Q: A methionine sits in the middle of this site, with other greasy side chains nearby and acidic residues at the edges. The target is an SCP2 domain-containing protein from an unclassified Marinomonas, possibly just one domain of it, and the binder is a nanobody.

Target: MSNSKQVFDSMVERFDAEEADDMEAVFQFELDDADDYHIAINEGACTLAEGEHDDATVTLSMDLETLKDIMSGELDGMAAFMQGKIKADGDIMLATKLNQIFPQ

Starting nanobody: QVQLQESGGGLVQAGGSLRLSCAASGHTFNILAMGWFRQAPGKEREFVGAIGVSDGRLSYADSVKDRFTISRDNAKNTVYLEMNNLKPEDTAVYYCAALKDERDSSGKPVLYVYWGQGTQVTVSS

Backbone model:
Amino acid sequence: MSNSKQVFDSMVERFDAEEADDMEAVFQFELDDADDYHIAINEGACTLAEGEHDDATVTLSMDLETLKDIMSGELDGMAAFMQGKIKADGDIMLATKLNQIFPQ
Amino acid sequence: QVQLQESGGGLVQAGGSLRLSCAASGHTFNILAMGWFRQAPGKEREFVGAIGVSDGRLSYADSVKDRFTISRDNAKNTVYLEMNNLKPEDTAVYYCAALKDERDSSGKPVLYVYWGQGTQVTVSS
């Protein structure tokens, strides 16, 4: 089983509080081949936790390699959607802001 | 719904150039990105490249990124694929694709990809 924690830790370190200043959201990440995590954002702060959140605003499904490629800038998020590498459920407009909130 | 029409395909010699066009018509609102895929005989359809509608962000497959260029004419809802230094392995049917923000029957937002009919590109040695 692949370890996804390091990827999520890196994402949180890069969190852009100014871009997320007025955001209230919960991003649920469901990975095909690694542990799931969620990131809760409120008033410019974020909290990472393992597992499923009861009230996710948007759920993103992908494999760990896809997540790594998006966060490294190797793969664009919209290009990933077009290729079927990401599925999104919920508030999908929040999903389009992922690279702004968690820049490379 | 949205309709995608490719044009510009044909036969070209190796090392040559070709420009494909894809015009979007019909329900063209809420297009988030447009791009190109290709499919060679007996192979799976593969990503070529895409451009974001609002931000102009470009993405390319590694196999083409030094040779192909995507651009968009916002006024005409048209995306282009400029292909340079073509190789026989570029021979394929090229498909235009559009990523749209849609609503399902319960009003819930979903992302959906629409496809064109395809245009044949044949690169001879």

How do they meet?

A: Every structure and binding effect here is a computed prediction, not an experimental finding. Numbering runs sequentially along each chain, with no antibody scheme. That methionine is the target's Met78, touched by the binder's Leu32, Ala33 and Leu99. The binder's CDR3 covers the target's Phe81, Met82 and Ile92, while framework residues Phe37 and Phe47 lie against the same helix as Met78. At the edges, binder Arg57 and Lys108 form salt bridges with target Asp76 and Asp89, respectively. Each mutant is built on and compared with the incumbent, the best design so far.

Q: What does A33W+S59V do, in CDR1 and CDR2?

A: It is predicted to bind far worse. Ala33 touches only the target's Met78, whereas tryptophan also reaches Asp76 and Met82. Val59 rests on the target's Asp76 and Ala79, which serine merely grazes. The added contact does not explain the loss, though the large indole may crowd the interface. The starting design remains the incumbent.

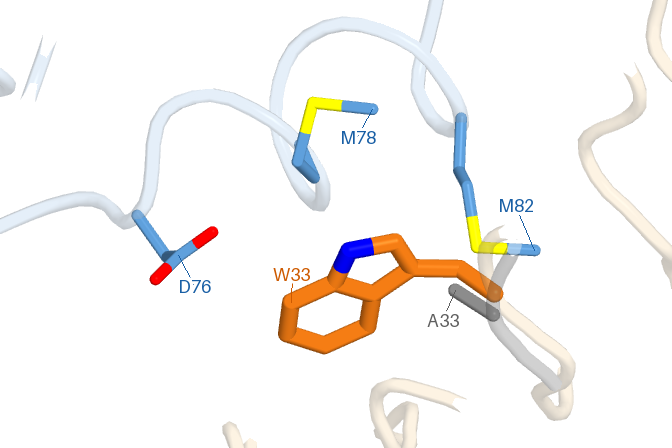
A33W beside the target's Asp76, Met78 and Met82, with the old side chain gray, the new one orange and target residues blue. Only one of the repeated predictions is pictured each time, with dashes for its possible hydrogen bonds; the discussion ignores those that don't recur across predictions.

Q: And S59Q+D101Y, in CDR2 and CDR3?

A: This pair is predicted to strengthen binding. Both original residues hardly reach the target. Gln59 hydrogen-bonds to the backbone of the target's Glu74 and Asp76 and lies against Leu75 and Ala79, while Tyr101 settles on the target's Ile92 and Met93. An amide suits exposed loop backbone and a ring suits greasy side chains, so either could contribute. Both are carried forward.

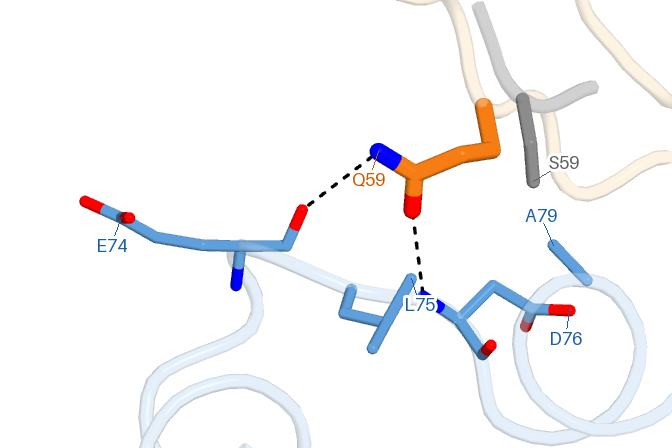
S59Q with the target's Glu74, Leu75, Asp76 and Ala79.

Q: What about L111F in CDR3?

A: The mutant is a better predicted binder and becomes the incumbent. Phenylalanine keeps leucine's contacts with the target's Phe81 and Ile92 and extends to Met93. The broader ring probably covers this hydrophobic patch more completely.

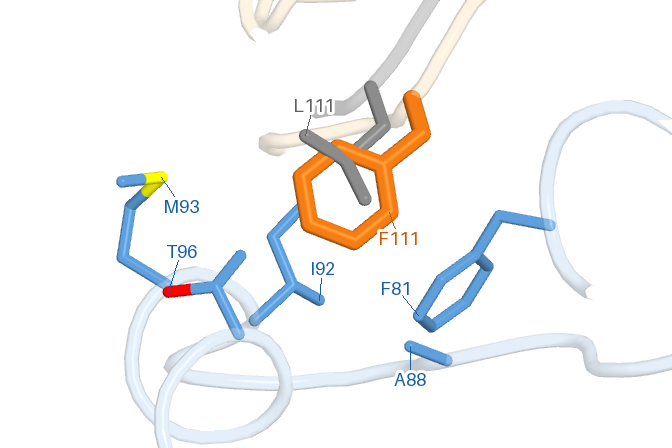
L111F among the target's Phe81, Ala88, Ile92, Met93 and Thr96.

Q: How does Q59F+Y101F compare?

A: It is predicted to impair binding, so the incumbent stays. Phe101 touches the target's Ile92 and Met93 just as tyrosine does. Phe59, however, has no polar group to bond with the loop backbone and only leans on the target's Asp76. That makes position 59 the likelier cause.

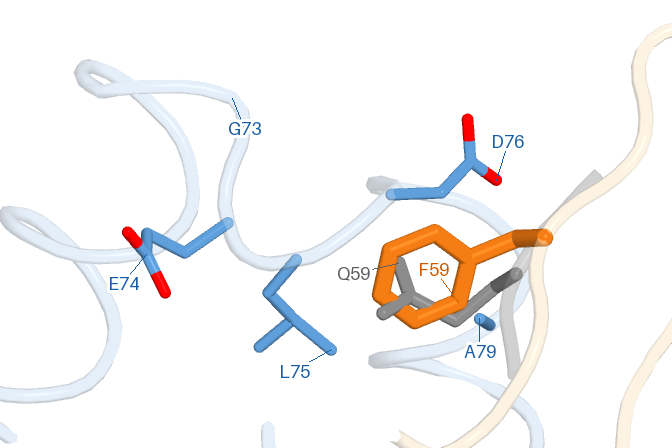
Q59F beside the target's Gly73, Glu74, Leu75, Asp76 and Ala79.

Q: What happens with V113L, near the end of CDR3?

A: Predicted binding is about the same. Leucine sits more fully on the target's Met82, which valine only brushes in the incumbent. The binder's Ala50 also reaches Met82, but its Phe37 loses the target's Gln83. These small shifts may cancel, and Val113 stays.

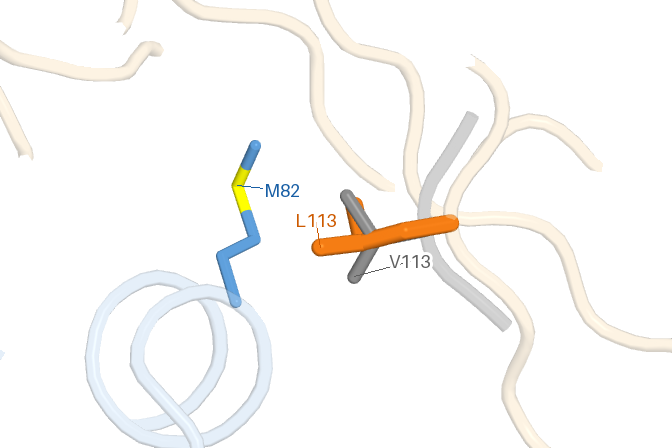
V113L next to the target's Met82.

Q: And G52S+V110E, in CDR2 and CDR3?

A: The pair is predicted to improve binding. Where glycine scarcely meets the target's Met78, Ser52 rests against it and hydrogen-bonds to Asp76. The binder's Arg57 gains closer contact with Asp76 and a hydrogen bond to the backbone of target Gly73, although Ala33 loses Met78. Position 110 only skims the target's Ile92 with either side chain, so serine looks the more likely contributor. Both mutations enter the incumbent.

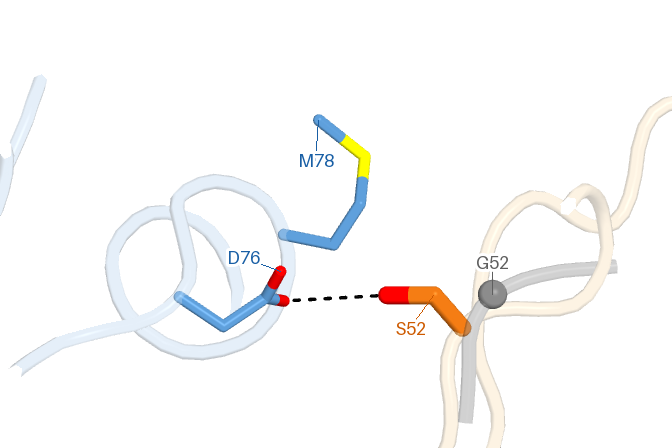
G52S with the target's Asp76 and Met78.

Q: What does K100R+V113L give, both in CDR3?

A: There is no appreciable change in predicted binding, and neither is kept. Position 100 has no lasting target contact as lysine or arginine. Leu113, like valine, touches the target's Met82. The binder's Ala50 again gains Met82 while Phe37 loses Gln83, and Leu99 slips off the target's Met78.

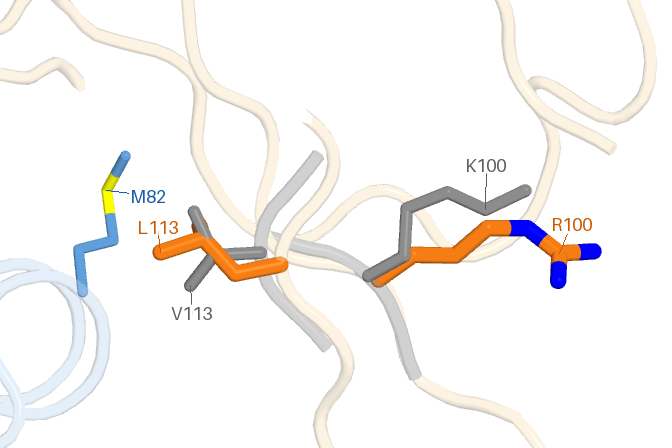
V113L and K100R, shown with the target's Met82.

Q: Suppose S52G+Y101D restores two starting residues?

A: That mutant is a much poorer predicted binder. Gly52 gives up the hydrogen bond to the target's Asp76 and the contact with Met78, and the binder's Arg57 loses its bond to Gly73. Asp101 touches the target's Met93 but not Ile92, putting a charge beside a greasy surface. Both sides of the interface plausibly suffer, and the incumbent stands.

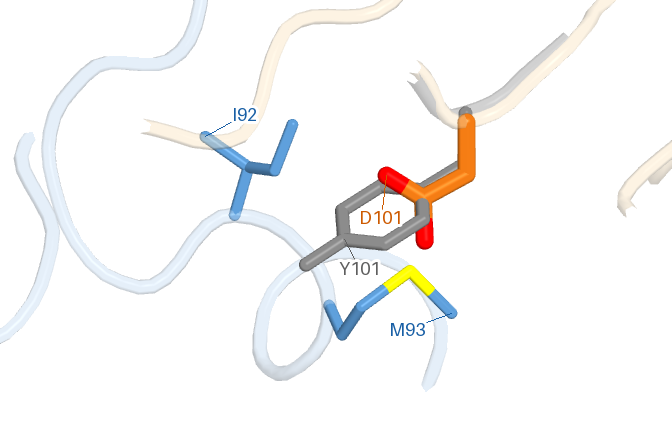
Y101D beside the target's Ile92 and Met93.

Q: What about Q59L alone?

A: It is predicted to weaken binding sharply and is not kept. Leucine touches the target's Asp76 but cannot make glutamine's backbone hydrogen bonds, and it leaves Leu75 and Ala79. The binder's Ser52 and Arg57 also lose their hydrogen bonds to Asp76 and Gly73. This single mutation suggests that Gln59 helps hold the whole CDR2 network against the target's loop.

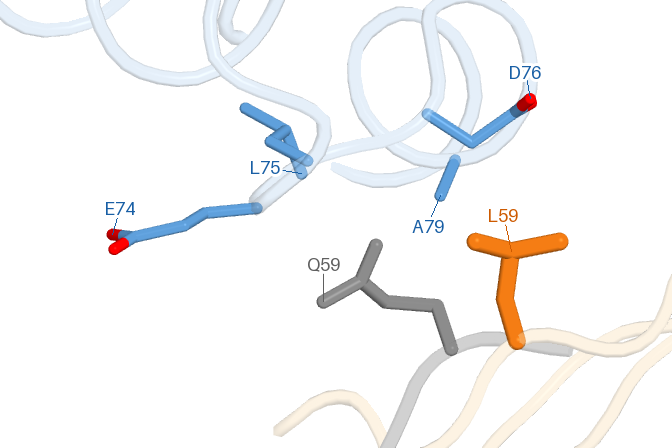
Q59L with the target's Glu74, Leu75, Asp76 and Ala79.

Q: How does S52R+Y101D fare?

A: It is predicted to bind much worse, leaving the incumbent in place. Arg52 still touches the target's Met78 and replaces serine's hydrogen bond with a salt bridge to Asp76. But the binder's Arg57 loses its own bridge there, and Lys108 loses the one to the target's Asp89. The two arginines may compete for one carboxylate. Asp101 again misses the target's Ile92, so the blame cannot be divided.

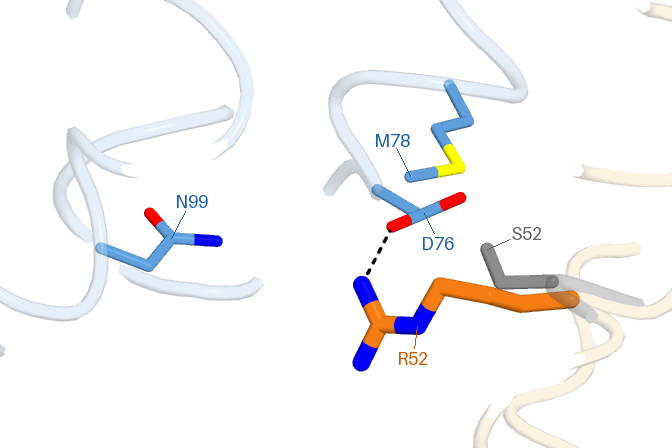
S52R near the target's Asp76, Met78 and Asn99.

Q: And Y101I+F111E?

A: Together they are predicted to impair binding severely, and both are dropped. Ile101 preserves tyrosine's contacts with the target's Ile92 and Met93. Glu111 keeps the target's Phe81 and hydrogen-bonds to the Ala88 backbone, but abandons Ile92 and Met93. The binder's Leu99 and Pro109 lose their hydrophobic contacts too. One hydrogen bond probably cannot repay placing a carboxylate in this greasy patch.

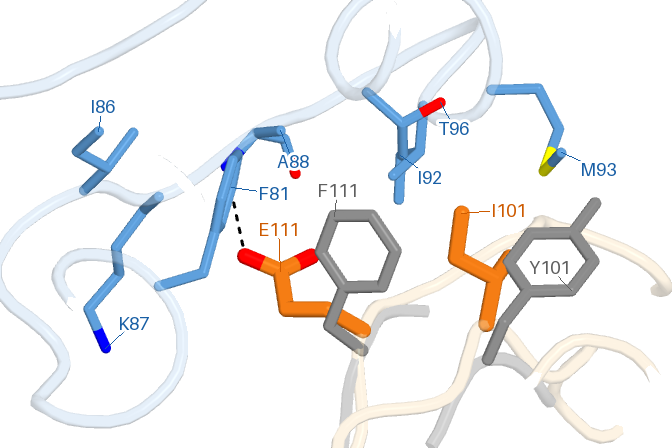
F111E and Y101I, shown with the target's Phe81, Ile86, Lys87, Ala88, Ile92, Met93 and Thr96.

Q: What comes of L32F+F111I?

A: The result is a far poorer predicted binder, so the incumbent holds. In CDR1, Phe32 leaves the target's Met78 for Met93 and Thr96. Ile111 retains the target's Phe81 and Ile92 but falls short of Met93. The binder's Ser52 and Arg57 lose their hydrogen bonds as well. Both swaps are hydrophobic, which suggests that shape matters along with greasiness.

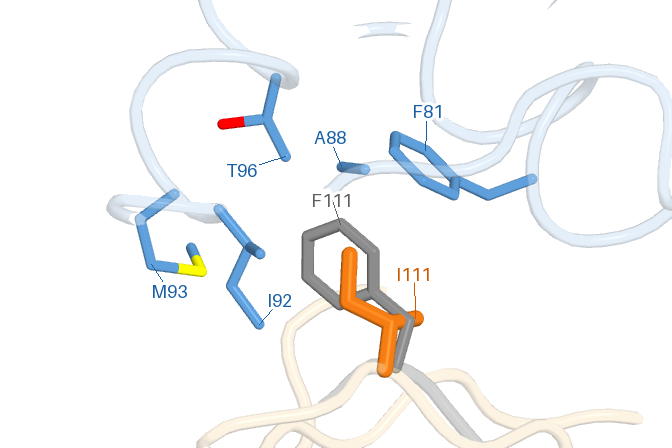
F111I among the target's Phe81, Ala88, Ile92, Met93 and Thr96.

Q: What about Q59S+K108R?

A: This mutant is predicted to bind worse and is set aside. Ser59 can hydrogen-bond in principle, but seems too short to reach the backbone that glutamine holds, and only grazes the target's Asp76 and Ala79. In CDR3, Arg108 keeps the positive charge yet loses lysine's salt bridge to the target's Asp89. Either loss could matter.

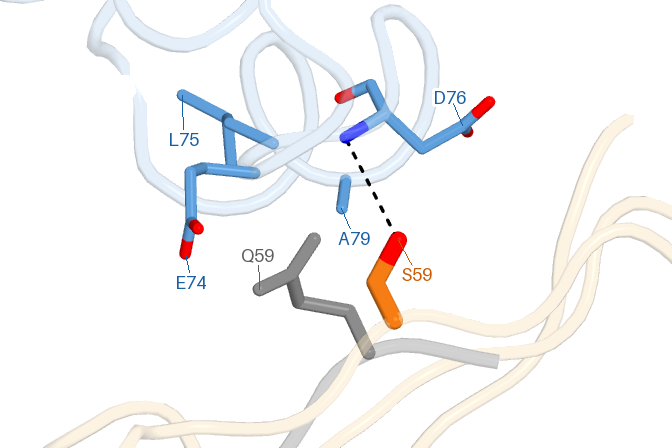
Q59S beside the target's Glu74, Leu75, Asp76 and Ala79.

Q: And Q59H+Y101V?

A: They are predicted to weaken binding greatly, and the incumbent is unchanged. His59 lies against the target's Leu75, Asp76 and Ala79 without glutamine's backbone bonds, and the hydrogen bonds from binder Ser52 and Arg57 disappear too. Val101 reaches the target's Met93 but not Ile92. Polarity alone seems insufficient at 59, where the amide's geometry probably counts.

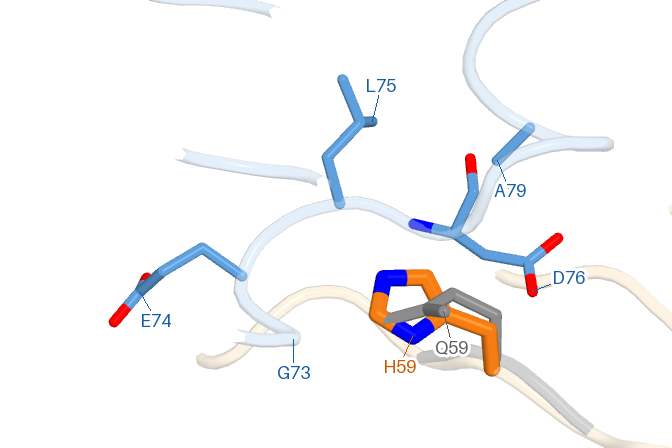
Q59H with the target's Gly73, Glu74, Leu75, Asp76 and Ala79, the old binder laid onto the new pose.

Q: What does R57G+F111Y do?

A: The pair is predicted to bind far worse and is not adopted. Glycine removes Arg57's salt bridge to the target's Asp76 and its bond to Gly73, and the binder's Asp55 now sits near Asp76, where the like charges may repel. Tyr111 touches the target's Ile92 and hydrogen-bonds to its backbone, but gives up Phe81 and Met93. Neither mutation's share is isolated.

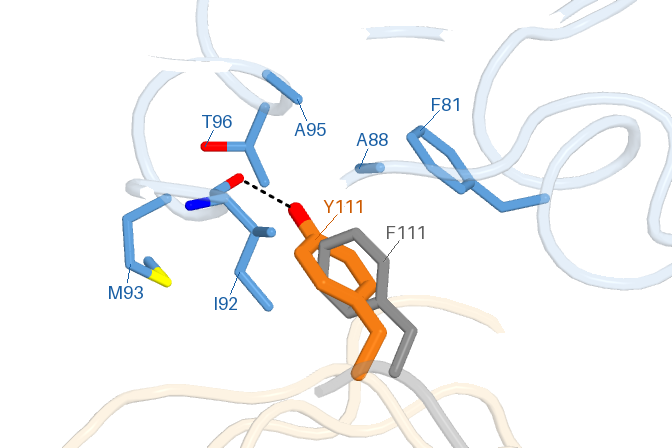
F111Y among the target's Phe81, Ala88, Ile92, Met93, Ala95 and Thr96.

Q: How about K100R by itself?

A: It is predicted to bind about as well as the incumbent. Neither side chain makes steady contact with the target, and the charge is conserved, so little change is expected. Lys100 stays.

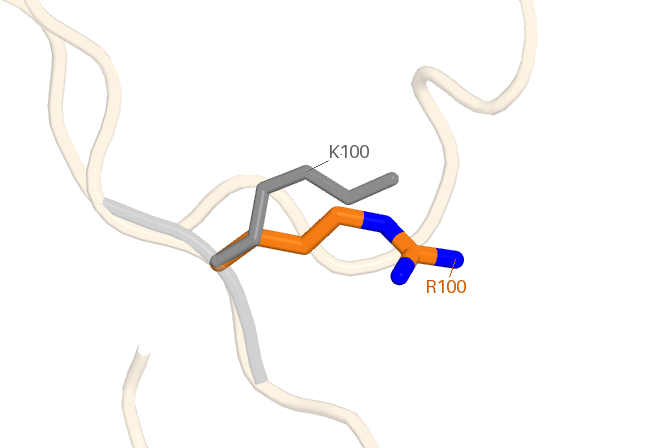
K100R, with no target residue close enough to be drawn.

Q: And L32K+K108L?

A: This combination is a poorer predicted binder, and the incumbent remains. Lys32 touches the target's Met93 instead of Met78, while Leu108 loses the salt bridge to Asp89 and finds no stable partner. Each swap removes a chemically matched pairing, one greasy and one charged, so both may contribute.

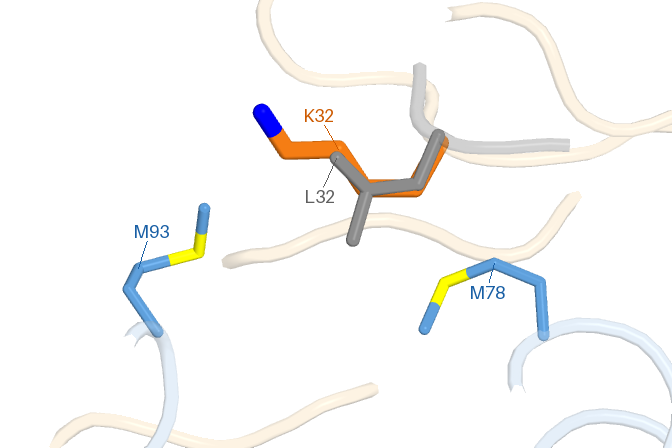
L32K with the target's Met78 and Met93.

Q: What happens with L99A+F111Y?

A: It is predicted to impair binding heavily and is discarded. Ala99 keeps the target's Phe81 and Met82 but no longer reaches Met78. Tyr111 holds Phe81 and Ile92 but misses Met93. The binder's Tyr101 and Pro109 also come off the target, suggesting that CDR3 loosens over the hydrophobic patch.

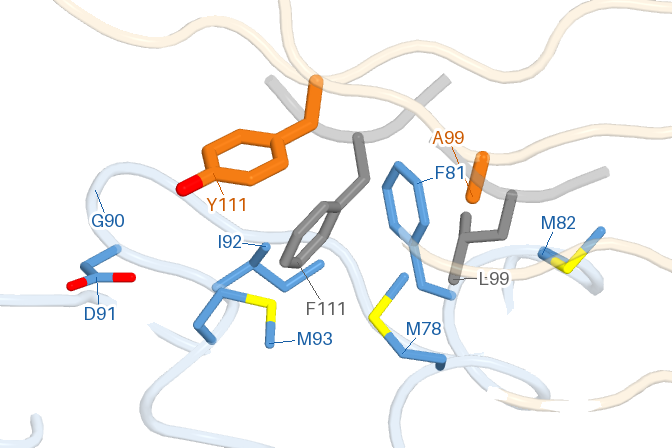
F111Y and L99A, shown with the target's Met78, Phe81, Met82, Gly90, Asp91, Ile92 and Met93.

Q: Which design is best overall?

A: The one carrying G52S+S59Q+D101Y+V110E+L111F. It is predicted to bind far better than the starting nanobody, and its interface is modelled with confidence.

Final nanobody: QVQLQESGGGLVQAGGSLRLSCAASGHTFNILAMGWFRQAPGKEREFVGAISVSDGRLQYADSVKDRFTISRDNAKNTVYLEMNNLKPEDTAVYYCAALKYERDSSGKPEFYVYWGQGTQVTVSS

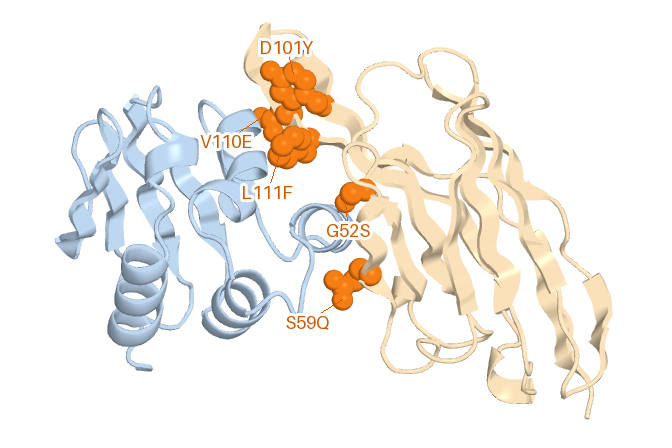
The whole final complex, with the target pale blue, the binder pale orange and side chains that differ from the start as orange spheres.

Q: So what does this target want from a binder?

A: The predictions favor hydrophobic cover in the middle and well-placed polar groups at the edges. For the target's Met78, Phe81, Met82, Ile92 and Met93, that means binder Phe111, Tyr101, Leu99 and Leu32, supported by Pro109 and framework Phe37. Position 113 accepts valine or leucine, and position 100, away from the target, lysine or arginine.

Around the target's Asp76, they favor a glutamine at binder position 59 to bond with the loop backbone, a small hydroxyl at 52 and an arginine at 57. Across the site, binder Lys108 pairs with the target's Asp89. The clearest evidence is for Gln59 and Phe111, each examined by a single mutation, while the other preferences rest on paired mutations or contacts alone.

The predictions argue against replacing Gln59 or Phe111, even with close relatives. They also suggest avoiding acidic residues at 101 and 111, a bulky ring at 33, a second arginine at 52, and side chains at 32 or 99 that leave the target's Met78.